# Nanobody design against the antirestriction protein ArdA

The target is ArdA, a bacterial antirestriction protein that protects incoming DNA from restriction enzymes by mimicking DNA. The site is a group of helices and loops where exposed aromatic and aliphatic side chains lie among aspartates. The binder is a 115-residue nanobody that meets this surface with all three CDRs and part of its framework.

Target sequence: MRNHYHATPYDISAPGFSFTDYDDYLAQVRTCRNDHGDPVEEFSLHMVDGDNEVLFNALEISQATLEQWFTDFEPLAGDDLIKAIYLSEYVTGDMADILDWLDEVSIFEGDAEAFIIDYIEDCGLLDDMPENLQHYFDTEAFARSLLLGGDITEVNIMGSTYIVREN

Starting nanobody: EVQLVESGGGLVQTGDSLRLSCAASGSLSSFILMAWFRQAPGKQRELVARVDFDDRTIYADFAKVRFTISRDTAKQTVYLQMSSLRPEDTAVYYCAVLLLSGPYWGQGTQVTVSS

Co-folded model of the target and the binder:
Amino acid sequence: MRNHYHATPYDISAPGFSFTDYDDYLAQVRTCRNDHGDPVEEFSLHMVDGDNEVLFNALEISQATLEQWFTDFEPLAGDDLIKAIYLSEYVTGDMADILDWLDEVSIFEGDAEAFIIDYIEDCGLLDDMPENLQHYFDTEAFARSLLLGGDITEVNIMGSTYIVREN
Amino acid sequence: EVQLVESGGGLVQTGDSLRLSCAASGSLSSFILMAWFRQAPGKQRELVARVDFDDRTIYADFAKVRFTISRDTAKQTVYLQMSSLRPEDTAVYYCAVLLLSGPYWGQGTQVTVSS
Repeated sequence: MRNHYHATPYDISAPGFSFTDYDDYLAQVRTCRNDHGDPVEEFSLHMVDGDNEVLFNALEISQATLEQWFTDFEPLAGDDLIKAIYLSEYVTGDMADILDWLDEVSIFEGDAEAFIIDYIEDCGLLDDMPENLQHYFDTEAFARSLLLGGDITEVNIMGSTYIVREN
Repeated sequence: EVQLVESGGGLVQTGDSLRLSCAASGSLSSFILMAWFRQAPGKQRELVARVDFDDRTIYADFAKVRFTISRDTAKQTVYLQMSSLRPEDTAVYYCAVLLLSGPYWGQGTQVTVSS
């Protein structure tokens, strides 16, 4: 499904237009005129329909950054989409840094305690311990200590809770 | 990355004591747990003792009375004090540490207890 966008002119006498890709945008912006026949070149941009509107808004996409949005950011999906939203909202305003740092973060869908439980089980160290002793680990307290110390960050993105770790 | 080196093993007689040491290279600043395991020939590796991030200690039943786990944070070292050793304690003893970057194991130190 294609994302749908709208360009709204600052000149209220000019019509806006909808577009779905960068070439479509370029073609339409070149022909936009106000009711005096003058060219209109300044627009605000909005995603009207699409799965990655949160990222579009977080990056504050403008006419100056629209080409890079379509080239490098609109294609992001799955974990990379979540990572990009995290980086844009909490770490940096620089689009190049976000792209460079996608591999520098790890994400887990769930809260901090769920993350710790999953991590300990996945490491295999518990397999060498009696099952009754595995339950004595204070998972909630450890998760809280990691959050307070900044080793992990708990965020809500697009309605889900994620744990983010910087590598 | 963390490397673990065990030391202090050797050949001793029934009733002797030994102190095993596990020195870590690299930071242990967010460890989840540290543990000693042992593996005798032909047996599965088994927990001896562990210390958790909150300094709680947990022991296997055979170790509760005779063995003590401790650590020295400044030296980044974990110890296993073993007393009243028996021939059935003969095994390779392994140090393990669980960090968020993964589990790490030492190469092991041999403890042999003669009758």

All structures and outcomes here are computed predictions, and none has been tested experimentally. Numbering runs sequentially along each chain and follows no antibody scheme. Each mutant is made from, and compared with, the best design so far, called the incumbent. Changes are always to the binder, and the residues they contact are the target's.

## 1. D52N + L99G

D52 in CDR2 rests against target F137, and L99 in CDR3 hydrogen-bonds through its backbone to Y119. The mutant is predicted to bind more weakly and is dropped.

N52 keeps the F137 contact and bonds to the Y136 backbone, but binder R56 loses its own bond there. G99 retains the link to Y119. The cost could lie in that exchange of bonds or in the flexibility glycine adds to CDR3.

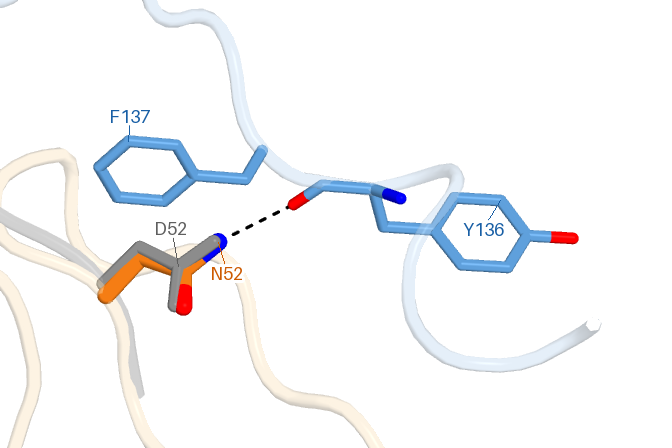
D52N beside target Y136 and F137, with the old side chain in gray, the new one in orange and target residues in blue. Only one of the repeated predictions is pictured each time, with dashes for its possible hydrogen bonds; some don't hold up in repeat predictions, and the text doesn't count them.

## 2. S30K + F53I

S30 in CDR1 hydrogen-bonds to target D151, while F53 in CDR2 lies against F137, A141 and F142. The calculation strongly disfavors this pair.

No reliable binding mode emerges, so there are no new contacts to read. Lysine seems a reasonable partner for an aspartate, which casts suspicion on the loss of the aromatic ring, but the two changes are not separated.

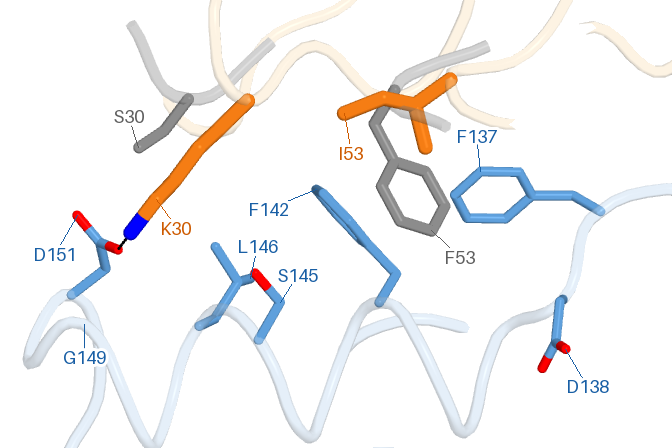
S30K + F53I, with target residues including F137, F142 and D151.

## 3. S101I

S101 in CDR3 only grazes target Y119. With isoleucine here, predicted binding is greatly reduced.

The nanobody can no longer be placed with confidence. So light an original contact does not explain this, though a bulky, beta-branched residue may distort the loop whose backbone bonds to Y119.

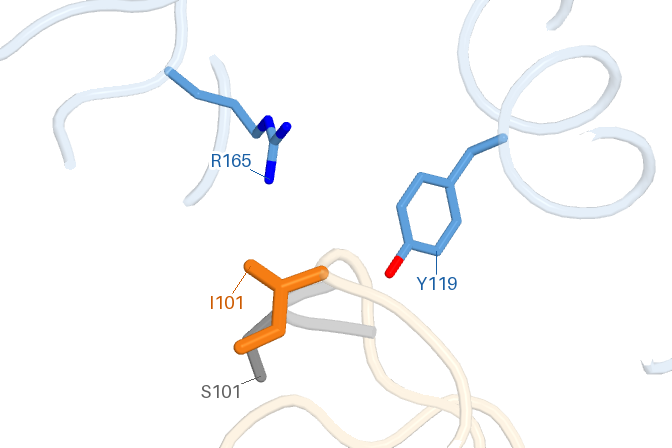
S101I laid onto the incumbent's pose, near target Y119 and R165.

## 4. S30R

This change replaces the CDR1 serine that hydrogen-bonds to target D151. The mutant is expected to be a stronger binder and becomes the incumbent.

R30 lies against D151 and forms a salt bridge with it. The gain probably comes from trading a short, neutral side chain for a long, positive one that complements the carboxylate.

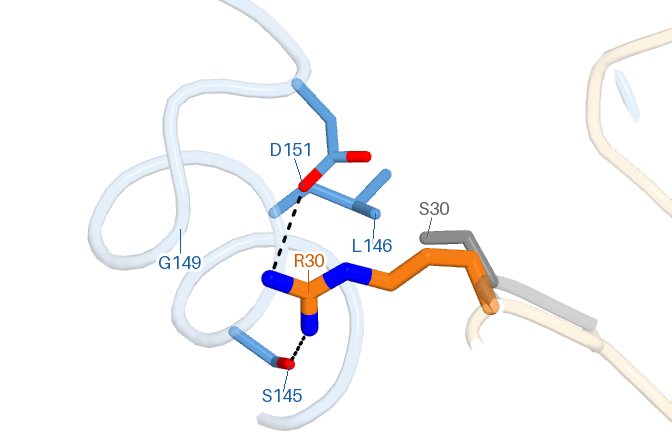
S30R with target S145, L146, G149 and D151.

## 5. R30Y + R50P

R30 holds the salt bridge to target D151, and R50 in CDR2 contacts M129 and bonds to the L133 backbone. Predicted binding is essentially unchanged, so the incumbent stays.

Y30 lies against L146 and D151 and bonds to the D151 backbone, while P50 meets L133 and Y136. The pose shifts: binder L33 leaves L125 for L133 and Y136, and binder I32 loses Y119 and I120. New packing may offset what the arginines supplied.

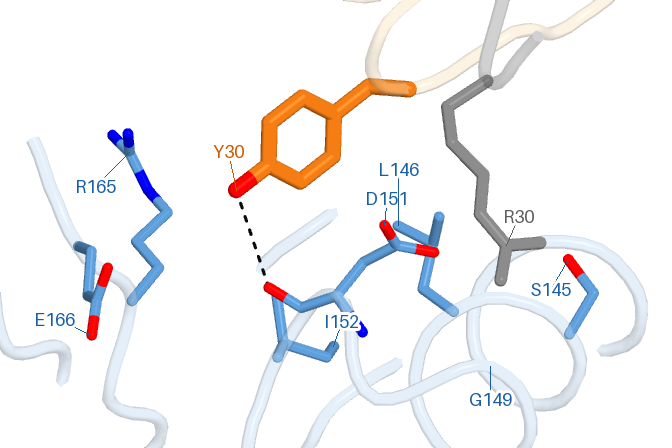
R30Y among target residues including L146, D151 and R165.

## 6. R50K + Y59N

R50 touches target M129 and bonds to the L133 backbone, whereas Y59, also in CDR2, only brushes L133. This mutant is disfavored by the calculation.

The nanobody adopts a different pose, with K50 against Y136 and bonded to its backbone, and N59 just reaching that residue. Keeping the positive charge is not enough to preserve the arrangement here, although either change could be responsible.

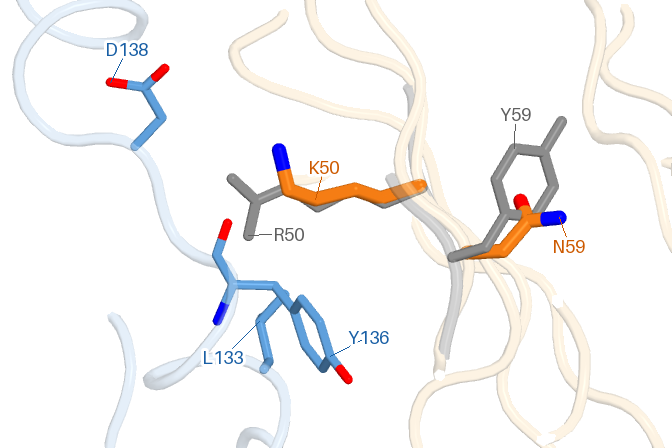
R50K + Y59N near target L133, Y136 and D138, with the old binder laid onto the new pose.

## 7. L99V + G102Q

Both of these CDR3 residues hydrogen-bond to target Y119 through their backbones. The mutant is predicted to bind far more weakly.

The model finds no dependable pose. Backbone bonds rely on loop shape, which could be upset by branching at 99 or by replacing a glycine, a residue able to adopt conformations that others resist.

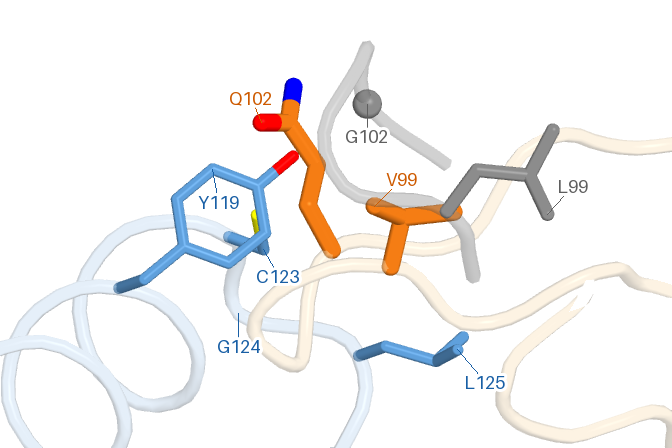
L99V + G102Q laid onto the incumbent's pose, near target Y119, C123, G124 and L125.

## 8. L100M

L100 in CDR3 sits against target F115, Y119 and L146, with backbone bonds to Y119 and R165. The calculation rates the mutant about level with the incumbent, which is retained.

M100 keeps both bonds and contacts F115, F142, L146 and R165, while binder L98 picks up I120. Methionine appears to be an equivalent way of filling this hydrophobic patch.

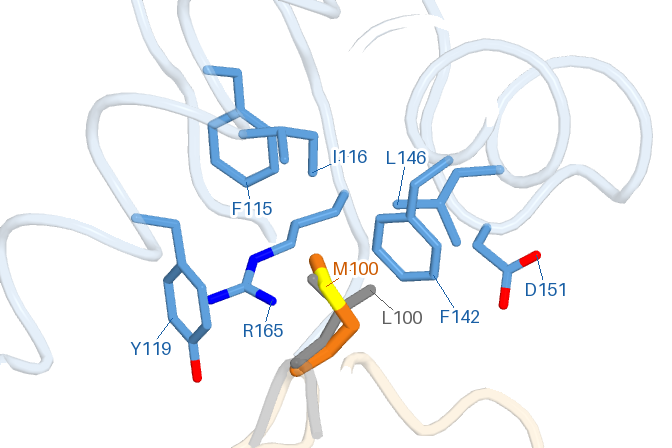
L100M with target residues including F115, Y119, F142 and L146.

## 9. F53V

In the incumbent, the F53 ring covers target F137, D138, A141 and F142. Valine here gives what is expected to be a much weaker binder.

V53 reaches only F137 and F142. Although binder R30 gains L146, framework F37 loses D128 and M129, and framework L47 loses P130. The small side chain probably underfills this spot and alters how the whole nanobody sits.

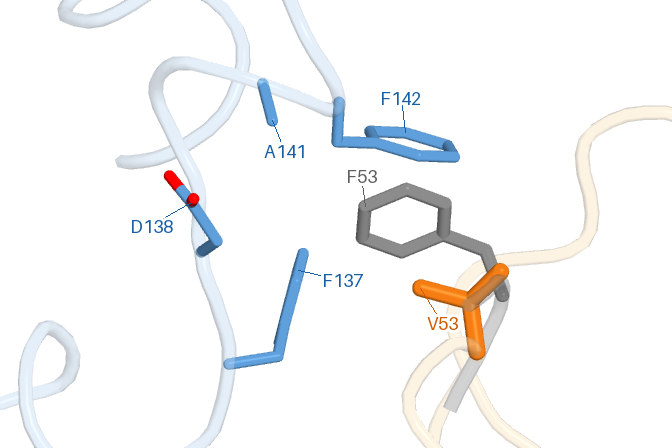
F53V facing target F137, D138, A141 and F142.

## 10. F31L + P103K

F31 in CDR1 makes only glancing contact with target F142, and P103 in CDR3 rests on C123. Predicted binding is improved, and both changes are carried forward.

L31 remains marginal. K103 bonds to the G124 backbone, lies along L125 and forms a salt bridge with D128. Elsewhere, binder R30 gains L146 and W105 gains D128, while I32 loses Y119 and I120, and L33 loses L125. A lysine suits this acidic loop and is the likelier source of the gain, though it is not tested alone.

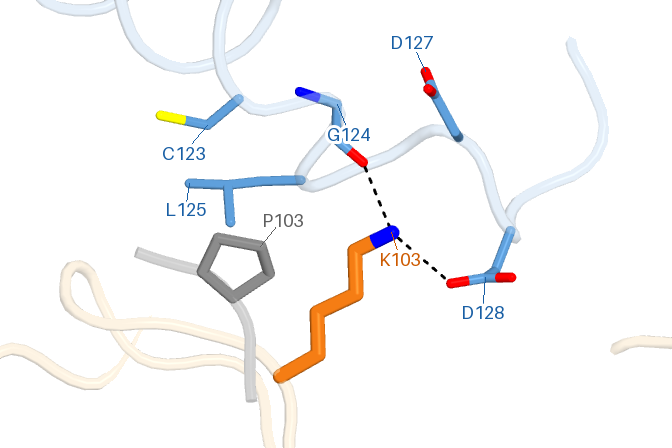
P103K beside target C123, G124, L125, D127 and D128.

## 11. R56F + L100T

R56 in CDR2 bonds to the backbone of target Y136, and L100 both touches Y119 and bonds to it through the main chain. The pair is predicted to bind more weakly.

F56 trades the hydrogen bond for packing against Y136. T100 keeps the backbone bond but now touches F142 instead of Y119. Threonine may be too short and polar for these aromatic surroundings.

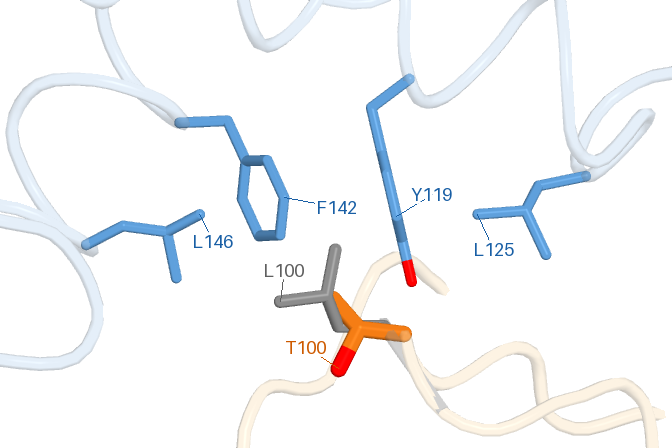
L100T with target Y119, L125, F142 and L146.

## 12. L100I + G102I

L100 lies against target Y119 and bonds to it, while G102 now sits at the fringe of L125. Predicted binding is sharply reduced.

No credible complex is obtained. As in mutant 7, the glycine is lost and beta-branching enters CDR3, so a distorted loop is plausible, but neither change can be singled out.

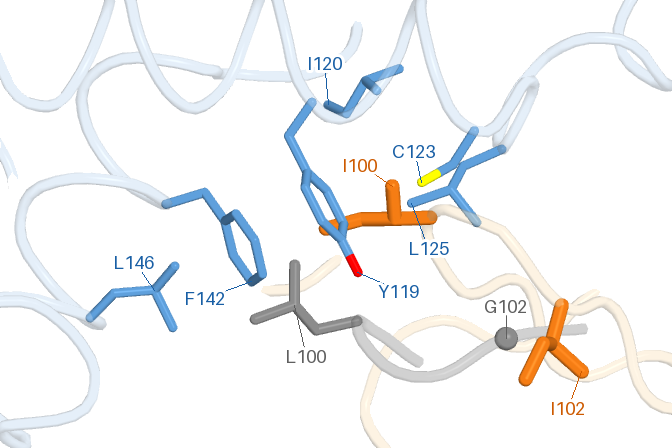
L100I + G102I laid onto the incumbent's pose, near target residues including Y119, L125 and F142.

## 13. L100T

The leucine that contacts target Y119 becomes threonine again, this time with R56 intact. The mutant is heavily disfavored by the calculation.

T100 again keeps the backbone bond and exchanges Y119 packing for F142, suggesting that the bond cannot replace a longer hydrophobic side chain. Mutant 11 loses less, so R56F seems to soften the penalty, for reasons the contacts leave unclear.

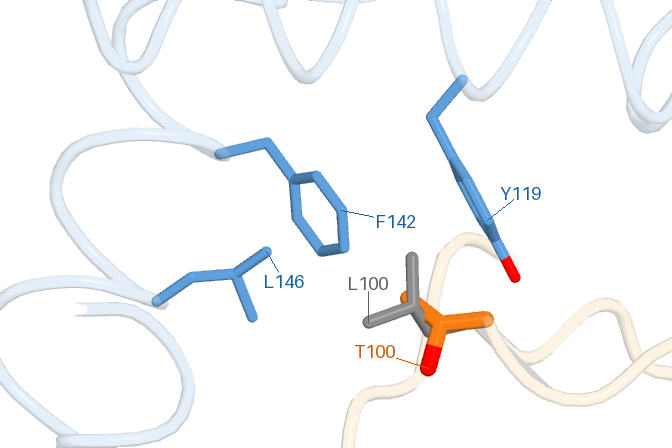
L100T near target Y119, F142 and L146.

## 14. F53H

F53 spans target F137, A141 and F142. With histidine in its place, the nanobody is predicted to bind much more weakly.

H53 retains only F142, and binder K103 loses its bond to G124. A ring alone is apparently insufficient, probably because imidazole is smaller and more polar than this patch prefers.

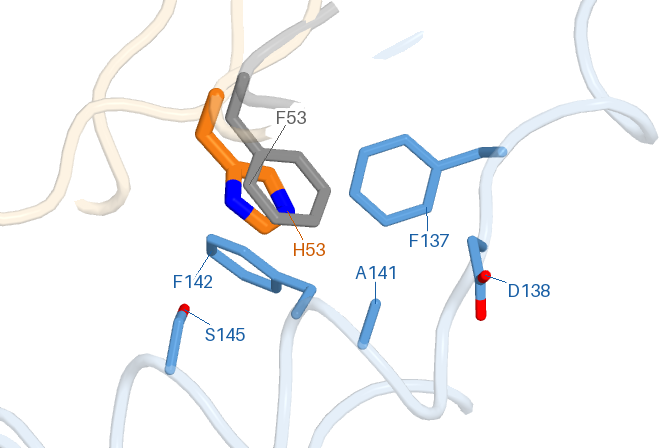
F53H with target F137, D138, A141, F142 and S145.

## 15. D52N + R56S

D52 now lightly touches target Y136 and F137, and R56 bonds to the Y136 backbone. The calculation disfavors the combination.

N52 takes over that bond and contacts F137, while S56 has no lasting partner. Binder D54 moves away from the like-charged D138, I32 regains Y119 and I120, and F37 gains L125. However, L100 loses its Y119 packing and K103 its G124 bond, and these CDR3 losses may outweigh the gains.

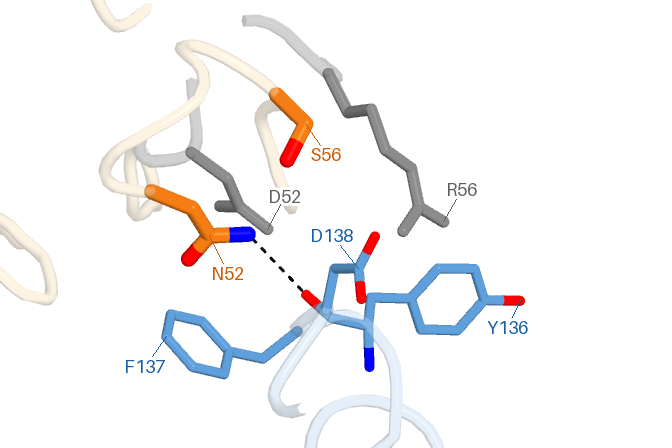
D52N + R56S near target Y136, F137 and D138.

## 16. D52N + F53Y

D52 skims target Y136 and F137, next to where F53 covers F137, A141 and F142. This mutant is expected to be a weaker binder.

N52 again bonds to the Y136 backbone, and Y53 keeps both phenylalanines but loses A141. The pose shifts, with binder I32 and F37 finding other partners while L33 and F37 leave M129. The hydroxyl may fit poorly, but D52N is also present in mutants 1 and 15 and could share the blame.

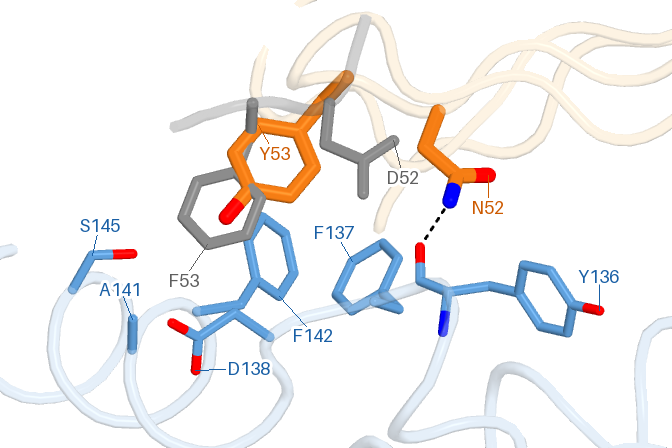
D52N + F53Y with target residues including Y136, F137, A141 and F142.

## 17. L98I + L100M

In CDR3, L98 is only loosely in touch with target L125 and L126, while L100 contacts and bonds to Y119. The mutant is predicted to bind more tightly and takes over as incumbent.

I98 settles against L125, and M100 reaches F115, Y119, F142 and L146 while keeping the backbone bond. Fuller hydrophobic packing is the likely reason. L100M alone is neutral in the earlier background of mutant 8, so the gain may depend on I98 or on the changes adopted since.

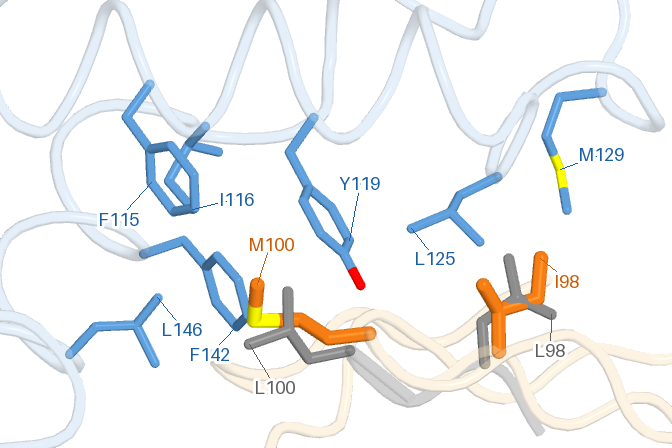
L98I + L100M among target residues including F115, Y119, L125, F142 and L146.

## 18. L33F + M100E

L33 in CDR1 rests on target M129, and M100 fills the patch formed by F115, Y119, F142 and L146. Predicted binding falls steeply, and the incumbent stands.

The model cannot settle on a pose. Burying a carboxylate among hydrophobic residues on an acidic protein should be costly, and the larger F33 may also crowd M129.

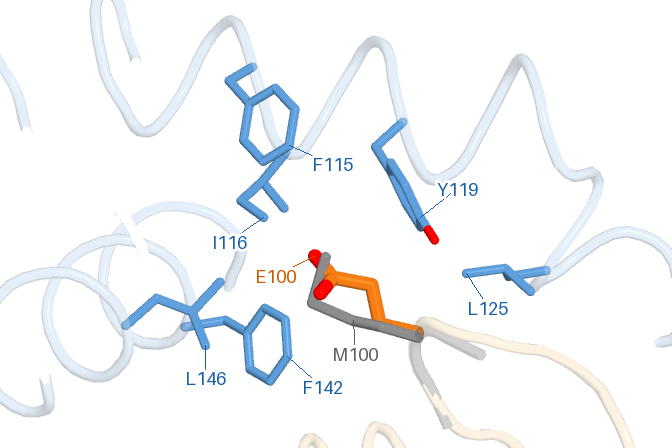
M100E laid onto the incumbent's pose, near target residues including F115, Y119, F142 and L146.

## The best design

Mutant 17 is the best overall and carries S30R + F31L + L98I + L100M + P103K. Its modelled interface is confident, and it is predicted to bind far more tightly than the starting nanobody.

Final nanobody: EVQLVESGGGLVQTGDSLRLSCAASGSLSRLILMAWFRQAPGKQRELVARVDFDDRTIYADFAKVRFTISRDTAKQTVYLQMSSLRPEDTAVYYCAVILMSGKYWGQGTQVTVSS

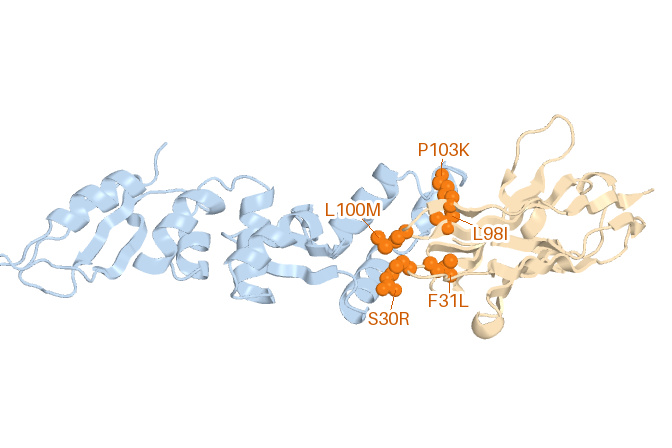
The whole final complex, with the target in pale blue, the binder in pale orange and side chains that differ from the start as orange spheres.

## What the predictions favor

The predictions favor a hydrophobic center with positive charges at its edges. Binder position 53 does best with phenylalanine against target F137, A141 and F142. Position 100 suits methionine or leucine, with its backbone bonded to Y119. Binder I32, L33, F37, L47 and I98 extend the packing over target L125, M129, P130 and F137, though most of these are little explored.

At the edges, the calculation favors arginine at 30 facing target D151 and, as part of a paired change, lysine at 103 facing D128. Binder R50 and R56 bond to the target backbone at L133 and Y136, and no mutant replacing either comes out ahead.

The predictions argue against smaller or more polar residues at 53, threonine at 100 and isoleucine at 101. Glutamate at 100, replacement of G102 and D52N also look unwise, although each appears only alongside another change.